The target was a STAS/SEC14 domain-containing protein from Microbulbifer.

Target sequence: MSFQIRYDSQNRVVRMLLYGEATYANRVEAVRQLVAKYGHLQPLRVFADVRRVSKMSMTLEEQQRYGVYLGQIPALYGARVAILNRAELNTTAVMRNKARDGGLVLHSFLTERAAMKWLTSAAEVPS

Starting binder sequence: MSLEEFKEFLKKNKDDPDKIVKLVYKLYFGGKKDEAKSLLKAIEEFAKENPDKIKEIIEILNEVIEYSLDEEFKEILKKFVEKLEKLQ

Folding the sequences together gives this model.
């Protein structure tokens, strides 16, 4: 098991914890389950904590494909995704560019407080 | 960035400590380690002038330390947190 998904009803945010080895297959599966359970929420706000991912097994090409895939999912149109990431893992910039073309807004953060502030605010651009 | 630019950055963002710490991280992992260390020195002086911000800055730094896989960066930040704790 490489991810857990729960709903934070107080903040109206779907919380995802991703851990272990990151692969294209398990990222697609995590999104599939997110959409199946919570894709009806509008607005969709996602807090994705990837700070416990121990191994990145996605090539640059797979990261690009994943970003394209995210941008093609109608349930994610207009969604905000806050990624809690370690900055030394330089994988999210490519996904951000491809997902944004599809209407998904995806930004990375160092702390839960910064991510949650953005997810629950009216401002489109995080601090 | 120069020291003067760092001082202006800190003035402009004194109510956004997440953004202040984010620049340290961006500089360090963006190949500007000496500038990151210089910014930490500027943040120490800023903390002396803004002691009400020290607790927030320490909280942010401790969360970054907890999750970083870079042992050198973690050690730099741990020593910096110790300096800030002495200002309280």
């Amino acid at each position: 098991m490489s991810f857990q998904i729960r709903y934070d009803s107080q903040n109206r945010v779907v919380r995802m914890l991703l851990y272990g080895e990151a692969t294209y297959a398990n990222r697609v599966e995590a999104v599939r389950q997110l959409v199946a359970k919570y894709g009806h929420l509008q607005p969709l706000r996602v807090f994705a904590d990837v700070r416990r991912v121990s191994k990145m097994s996605m090539t640059l090409e797979e990261q690009q494909r994943y970003g394209v895939y995210l941008g093609q999912i109608p349930a994610l149109y207009g969604a905000r995704v806050a990624i809690l990431n370690r900055a030394e893992l330089n994988t999210t910039a490519v996904m951000r560019n491809k997902a944004r073309d599809g209407g998904l807004v995806l930004h990375s953060f160092l702390t839960e407080r910064a991510a949650m502030k953005w997810l629950t605010s009216a401002a489109e651009v995080p601090s | 960035m120069s020291l003067e630019e760092f001082k202006e950055f800190l003035k402009k963002n004194k109510d956004d400590p997440d953004k202040i710490v984010k620049l340290v991280y961006k500089l360090y992992f963006g190949g500007k380690k000496d500038e990151a260390k210089s910014l930490l020195k500027a943040i120490e002086e800023f903390a002396k002038e803004n002691p009400d911000k020290i607790k927030e800055i320490i909280e942010i730094l401790n969360e970054v330390i907890e999750y970083s896989l870079d042992e050198e960066f973690k050690e730099i930040l741990k020593k910096f947190v110790e300096k800030l704790e002495k200002l309280q």

Nothing was tested in the laboratory; all structures and effects on binding were computational predictions.

## Variant 1: I60W

The starting binder served as the first working design. Its I60, in helix 4, only grazed target T111 and R113 and was replaced with tryptophan. Predicted binding was reduced, and the mutation was discarded. The variant could not be placed reliably on the target, so its contacts were unknown, but the indole ring may have been too bulky for this site.

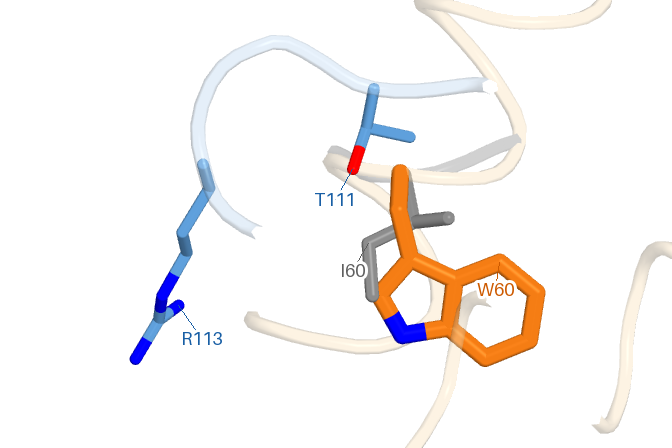
I60W beside target T111 and R113, with the old side chain in gray, the new one in orange and target residues in blue. In every panel, a dashed line is a polar contact in that particular model; the text goes by what most predictions agree on, which may be fewer bonds.

## Variant 2: E63L

Binder E63, also in helix 4, formed a salt bridge with target R51, lay against T111 and hydrogen-bonded to the backbone of E112. Changing it to leucine was predicted to diminish binding greatly, and E63 was retained. No dependable binding geometry emerged. Leucine can form neither a salt bridge nor a side-chain hydrogen bond, which probably made it a poor partner for this polar patch.

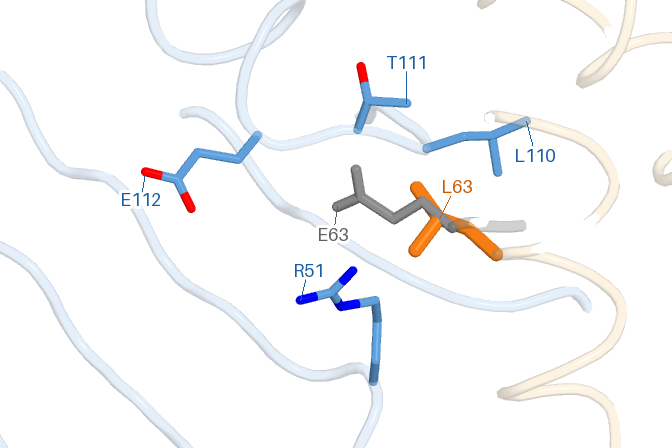
E63L with target R51, L110, T111 and E112.

## Variant 3: F29L

Leucine replaced F29 in binder helix 2, whose ring rested on target A87 and E88. The variant was predicted to bind worse and was set aside. L29 reached the same residues, perhaps covering them less fully than a flat ring. Elsewhere, binder K22 gained contacts with target S108 and L110, binder E59 replaced D18 in a salt bridge with target R113, and binder D16 lost its hydrogen bond to target S127.

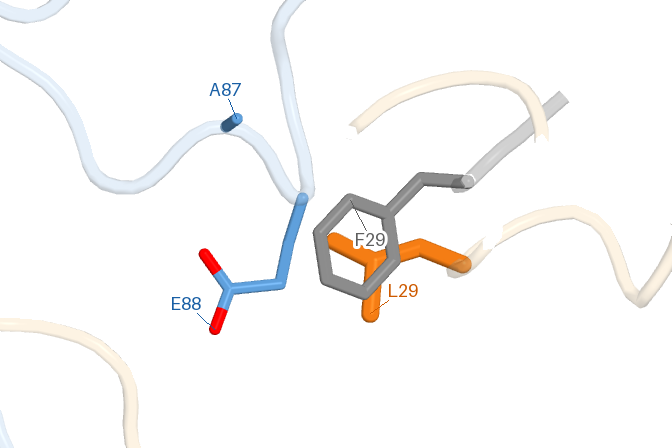
F29L next to target A87 and E88.

## Variant 4: F6Y and L69K

F6Y altered a residue in binder helix 1 with no persistent target contact, while L69K altered a loop residue that leaned on target R86 and hydrogen-bonded through its backbone to E88. Predicted affinity was higher, and both mutations entered the working design. Y6 still made no lasting contact, and K69 reproduced the interactions of leucine. The contacts therefore did not explain the gain, and neither mutation could be credited alone.

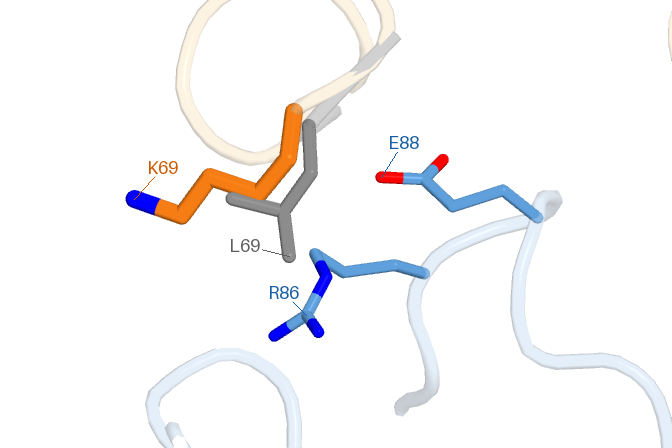
L69K alongside target R86 and E88.

## Variant 5: V64I

Binder V64, which touched target L110 from helix 4, was enlarged to isoleucine. Predicted binding was essentially unchanged, so valine stayed. I64 still met L110, although target T111 lost its hydrogen bond with binder D18 and its packing with I60. Either branched hydrophobic side chain appeared adequate against the target leucine.

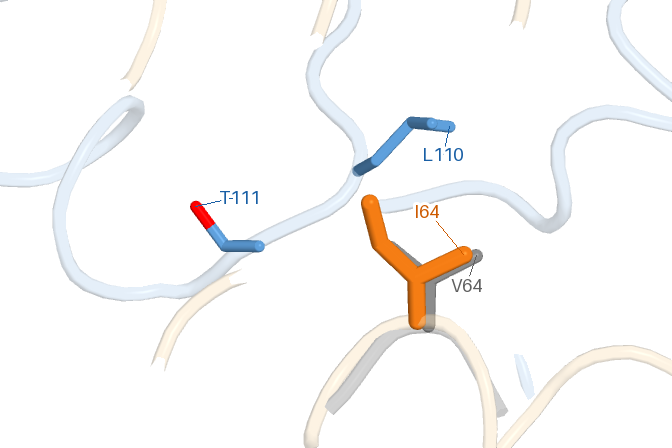
V64I near target L110 and T111.

## Variant 6: Y67K and K69H

Binder Y67, which lay against target R51 and R52 and hydrogen-bonded to the latter, became lysine, while binder K69, in contact with target R86 and E88, became histidine. The pair was predicted to bind far worse and was dropped. The modelled complex was too uncertain to assign contacts. A lysine facing arginines could have exchanged favorable ring packing for repulsion, but its effect was not separated from that of K69H.

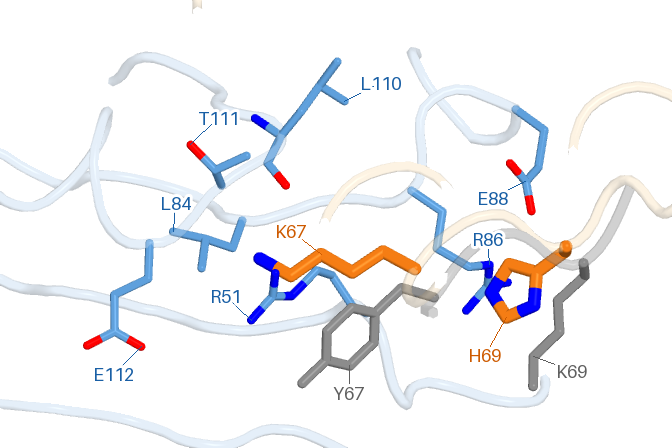
Y67K and K69H laid onto the earlier design's pose, with target R51, L84, R86, E88, L110, T111 and E112.

## Variant 7: D18T

In binder helix 2, D18 hydrogen-bonded to target T111, nestled against R113 and A114, and formed a salt bridge with R113. With threonine in its place, predicted affinity was much lower, and D18 was kept. The variant had no trustworthy placement on the target. The neutral, branched side chain may have given up the interactions of aspartate without supplying an alternative.

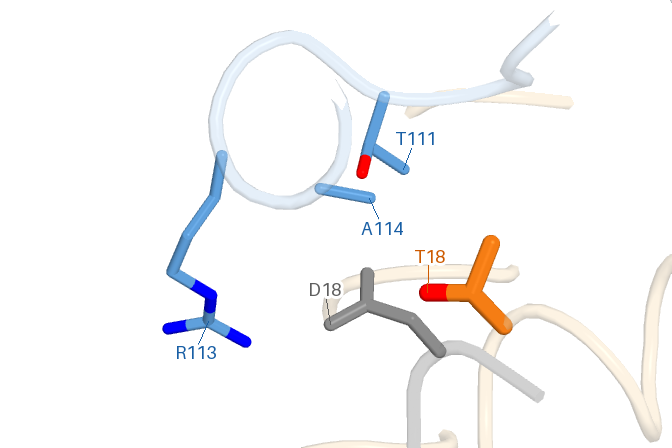
D18T with target T111, R113 and A114.

## Variant 8: D18N

The same aspartate, with its contacts to target T111, R113 and A114, was next changed to asparagine, which is similar in shape but uncharged. This too was predicted to diminish binding sharply and was not adopted. N18 preserved the T111 hydrogen bond and A114 contact but no longer engaged R113, which also lost binder I60 and gained a salt bridge with binder E59. The charge thus seemed valuable for a side chain this small, at least in this design.

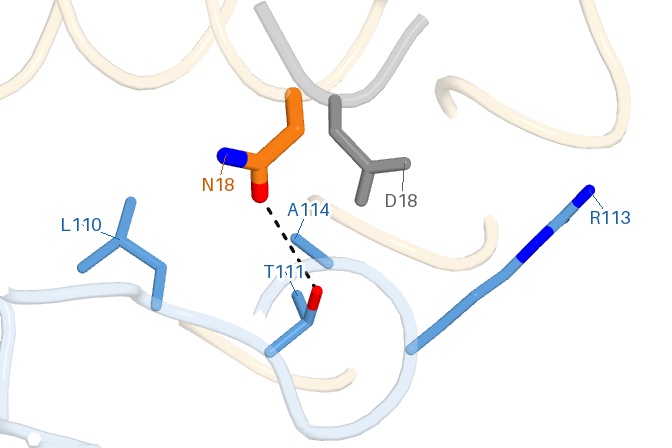
D18N among target L110, T111, R113 and A114.

## Variant 9: Y25A

Binder Y25, which extended from helix 2 to target A87 and L110, was cut back to alanine. The mutation was predicted to boost binding and was carried forward. A25 touched only A87, but binder V21 now reached target L110, and binder D18 hydrogen-bonded to the backbone of L110 and T111. Target R113 lost its salt bridge with D18 and its contact with binder I60. Removing the large ring may have let helix 2 settle more comfortably against the target loop.

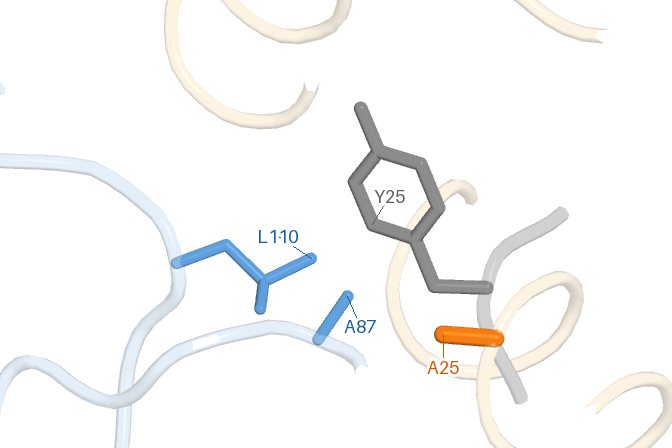
Y25A opposite target A87 and L110.

## Variant 10: K22Q

Glutamine replaced binder K22, a helix 2 residue that hydrogen-bonded to the backbone of target S108 and lay along L110. Predicted binding was improved, and this variant became the working design. Q22 made the same contacts. Binder D18 and I60 returned to target R113, restoring the salt bridge, while the recently gained contacts of D18 and V21 disappeared. The benefit may have come from this rearrangement or from removing a positive charge near an arginine-rich surface.

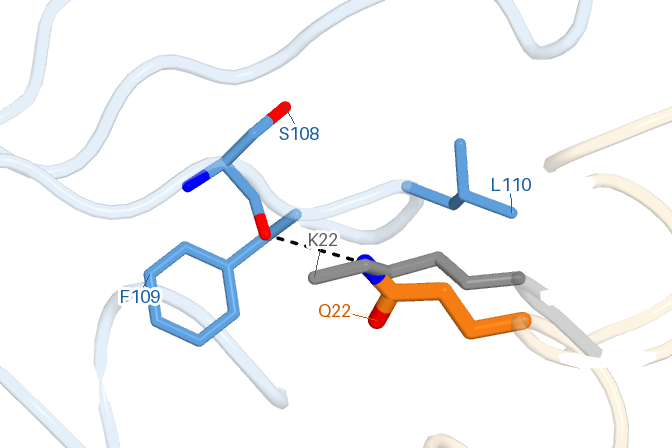
K22Q with target S108, F109 and L110.

## Variant 11: F29I

Binder F29, still resting on target A87 and E88, was changed to isoleucine. Predicted affinity was lower, and phenylalanine remained. I29 touched the same residues, so no lost partner accounted for the decline. Together with F29L, the result suggested that an aromatic ring fitted this loop better than a smaller aliphatic group.

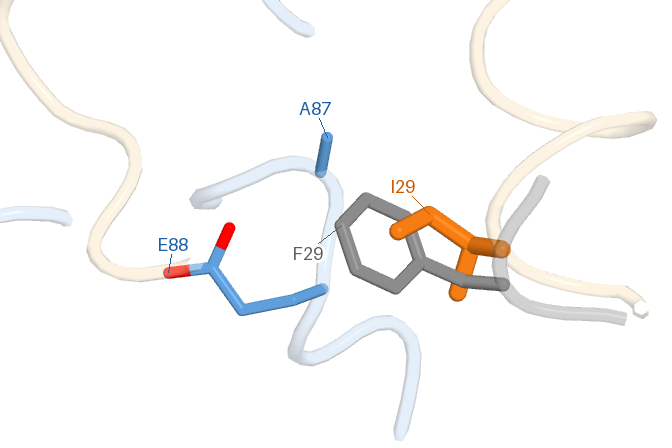
F29I beside target A87 and E88.

## Variant 12: K69N

Asparagine was substituted for binder K69, which leaned on target R86 and bonded through its backbone to E88. Predicted binding was about the same, and the working design kept lysine. N69 held the hydrogen bond but gave up the R86 contact. That packing apparently contributed little, whereas the backbone bond did not require a particular side chain.

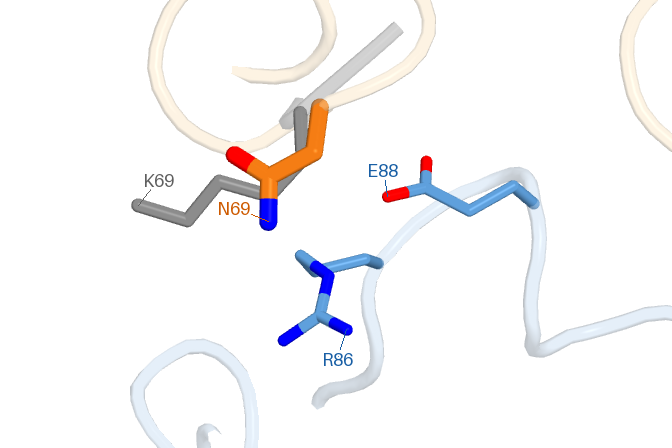
K69N near target R86 and E88.

## Variant 13: E63K

This mutation reversed the charge of binder E63, the partner of target R51, T111 and the E112 backbone. The variant was predicted to bind worse and was rejected. K63 retained only the T111 contact. Binder D18 shifted from target R113 toward F109 and L110, and binder E56 stopped packing against R113. As with leucine, the likely cause was loss of a carboxylate able both to pair with R51 and to accept a backbone hydrogen bond.

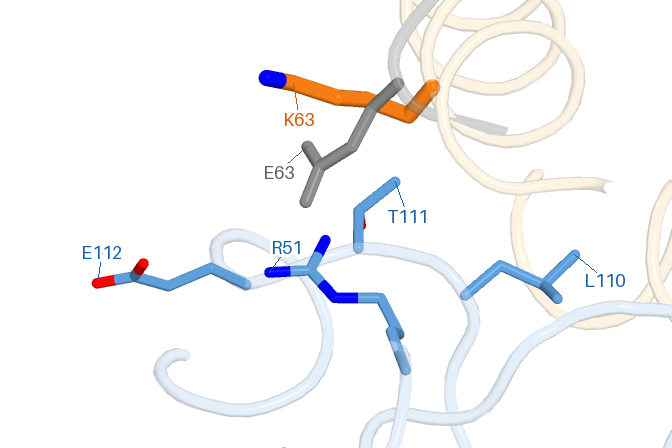
E63K among target R51, L110, T111 and E112.

## Variant 14: F73V

F73, in binder helix 5, contacted target A87 and was shortened to valine. Predicted binding was greatly reduced, so F73 was preserved. V73 made no sustained contact with the target, and binder E56 lost its packing against target R113. Valine was probably too short to reach A87, and the missing ring may also have altered packing within the binder.

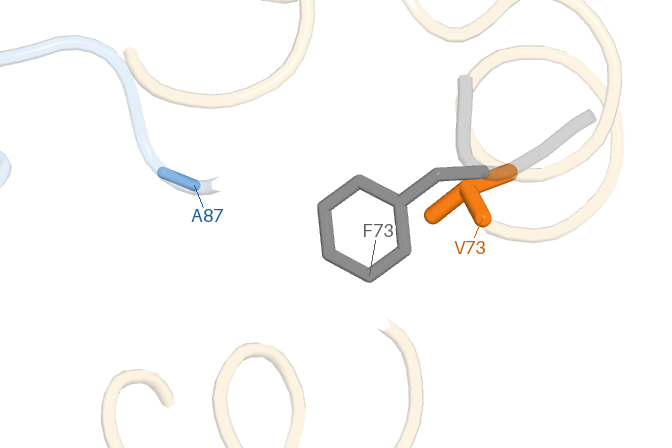
F73V with target A87.

## Variant 15: A25M and F29Y

Binder A25, by now only brushing target A87 and L110, became methionine, and binder F29, on target A87 and E88, became tyrosine. Together they were predicted to diminish binding, and neither was kept. M25 packed against A87 and L110 and Y29 maintained the ring's contacts, but binder I60 and F73 parted from target R113 and A87, respectively. Added bulk may have displaced other parts of the interface, although the responsible mutation could not be identified.

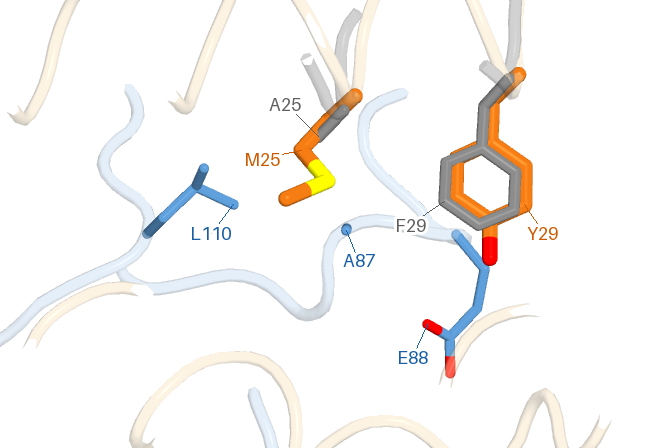
A25M and F29Y facing target A87, E88 and L110.

## Variant 16: D18Y

Tyrosine was introduced at binder D18, which bonded to target T111, paired with R113 and touched A114. Predicted affinity was roughly unchanged, and aspartate stayed in the working design. Y18 hydrogen-bonded to the backbone of target L110 and spread over L110, T111 and A114, while binder E56 and I60 lost their hold on target R113. The broader packing may have compensated for the lost charge, although the comparison with threonine and asparagine was indirect because they were tried in an earlier design.

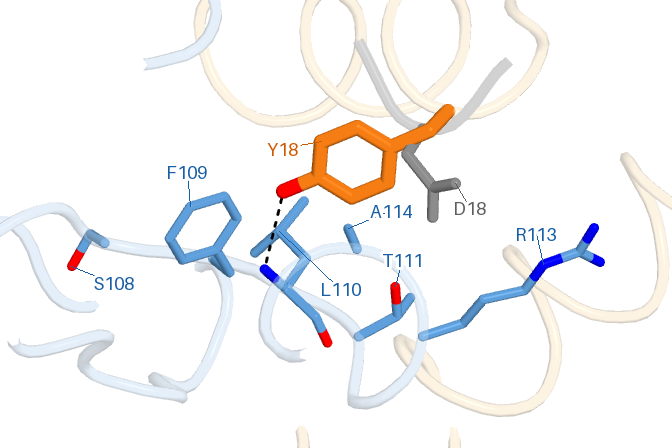
D18Y with target S108, F109, L110, T111, R113 and A114.

## Variant 17: Q22E

Binder Q22, which bonded to the backbone of target S108 and lay along L110, was converted to glutamate. The variant was predicted to bind about equally well, and glutamine was retained. E22 kept the L110 contact but lost the hydrogen bond. Either that bond mattered little, or attraction to the arginine-rich surface offset its loss.

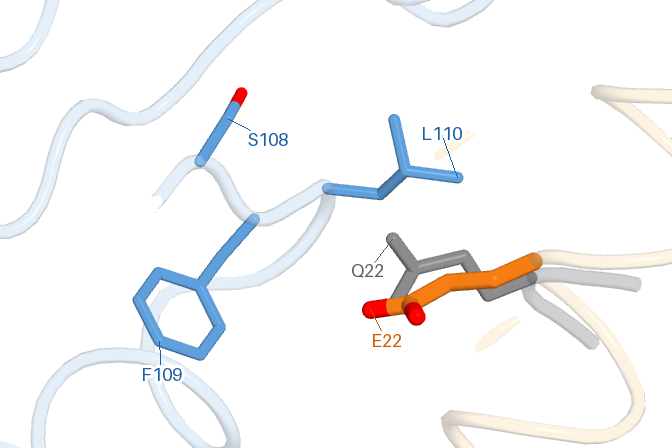
Q22E beside target S108, F109 and L110.

## The resulting design and the target's preferences

The best design was variant 10, which carried F6Y, K22Q, Y25A and L69K. It was predicted to bind far better than the starting binder, and its interface was modelled with confidence.

Final binder sequence: MSLEEYKEFLKKNKDDPDKIVQLVAKLYFGGKKDEAKSLLKAIEEFAKENPDKIKEIIEILNEVIEYSKDEEFKEILKKFVEKLEKLQ

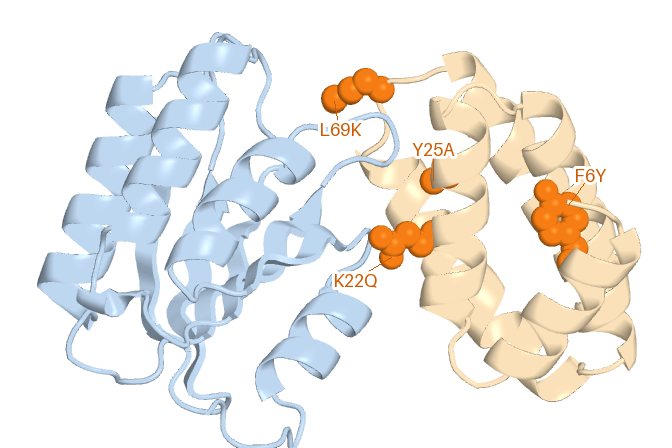
The whole final complex, with the target in pale blue, the binder in pale orange and the side chains that differ from the start as orange spheres.

The predictions favored acidic side chains facing the target's arginines. Binder position 63 preferred glutamate, which joined target R51 to the E112 backbone, over leucine or lysine. Position 18 suited aspartate, which engaged target T111 and shared R113 with binder E56. Tyrosine was a comparable alternative there, but threonine and asparagine were costly.

Around target A87, the predictions favored phenylalanine at binder positions 29 and 73 over the smaller aliphatic residues tried, with alanine preferred to tyrosine at 25. Target L110 was served by valine or isoleucine at binder position 64 and by glutamine or glutamate at 22. The binder loop held target E88 through S68 and the backbone of residue 69, where lysine and asparagine performed alike. The predictions argued against tryptophan at binder position 60 and against the pairs A25M with F29Y and Y67K with K69H, leaving I60 beside target T111 and R113, and Y67 against target R51 and R52, as the safer choices.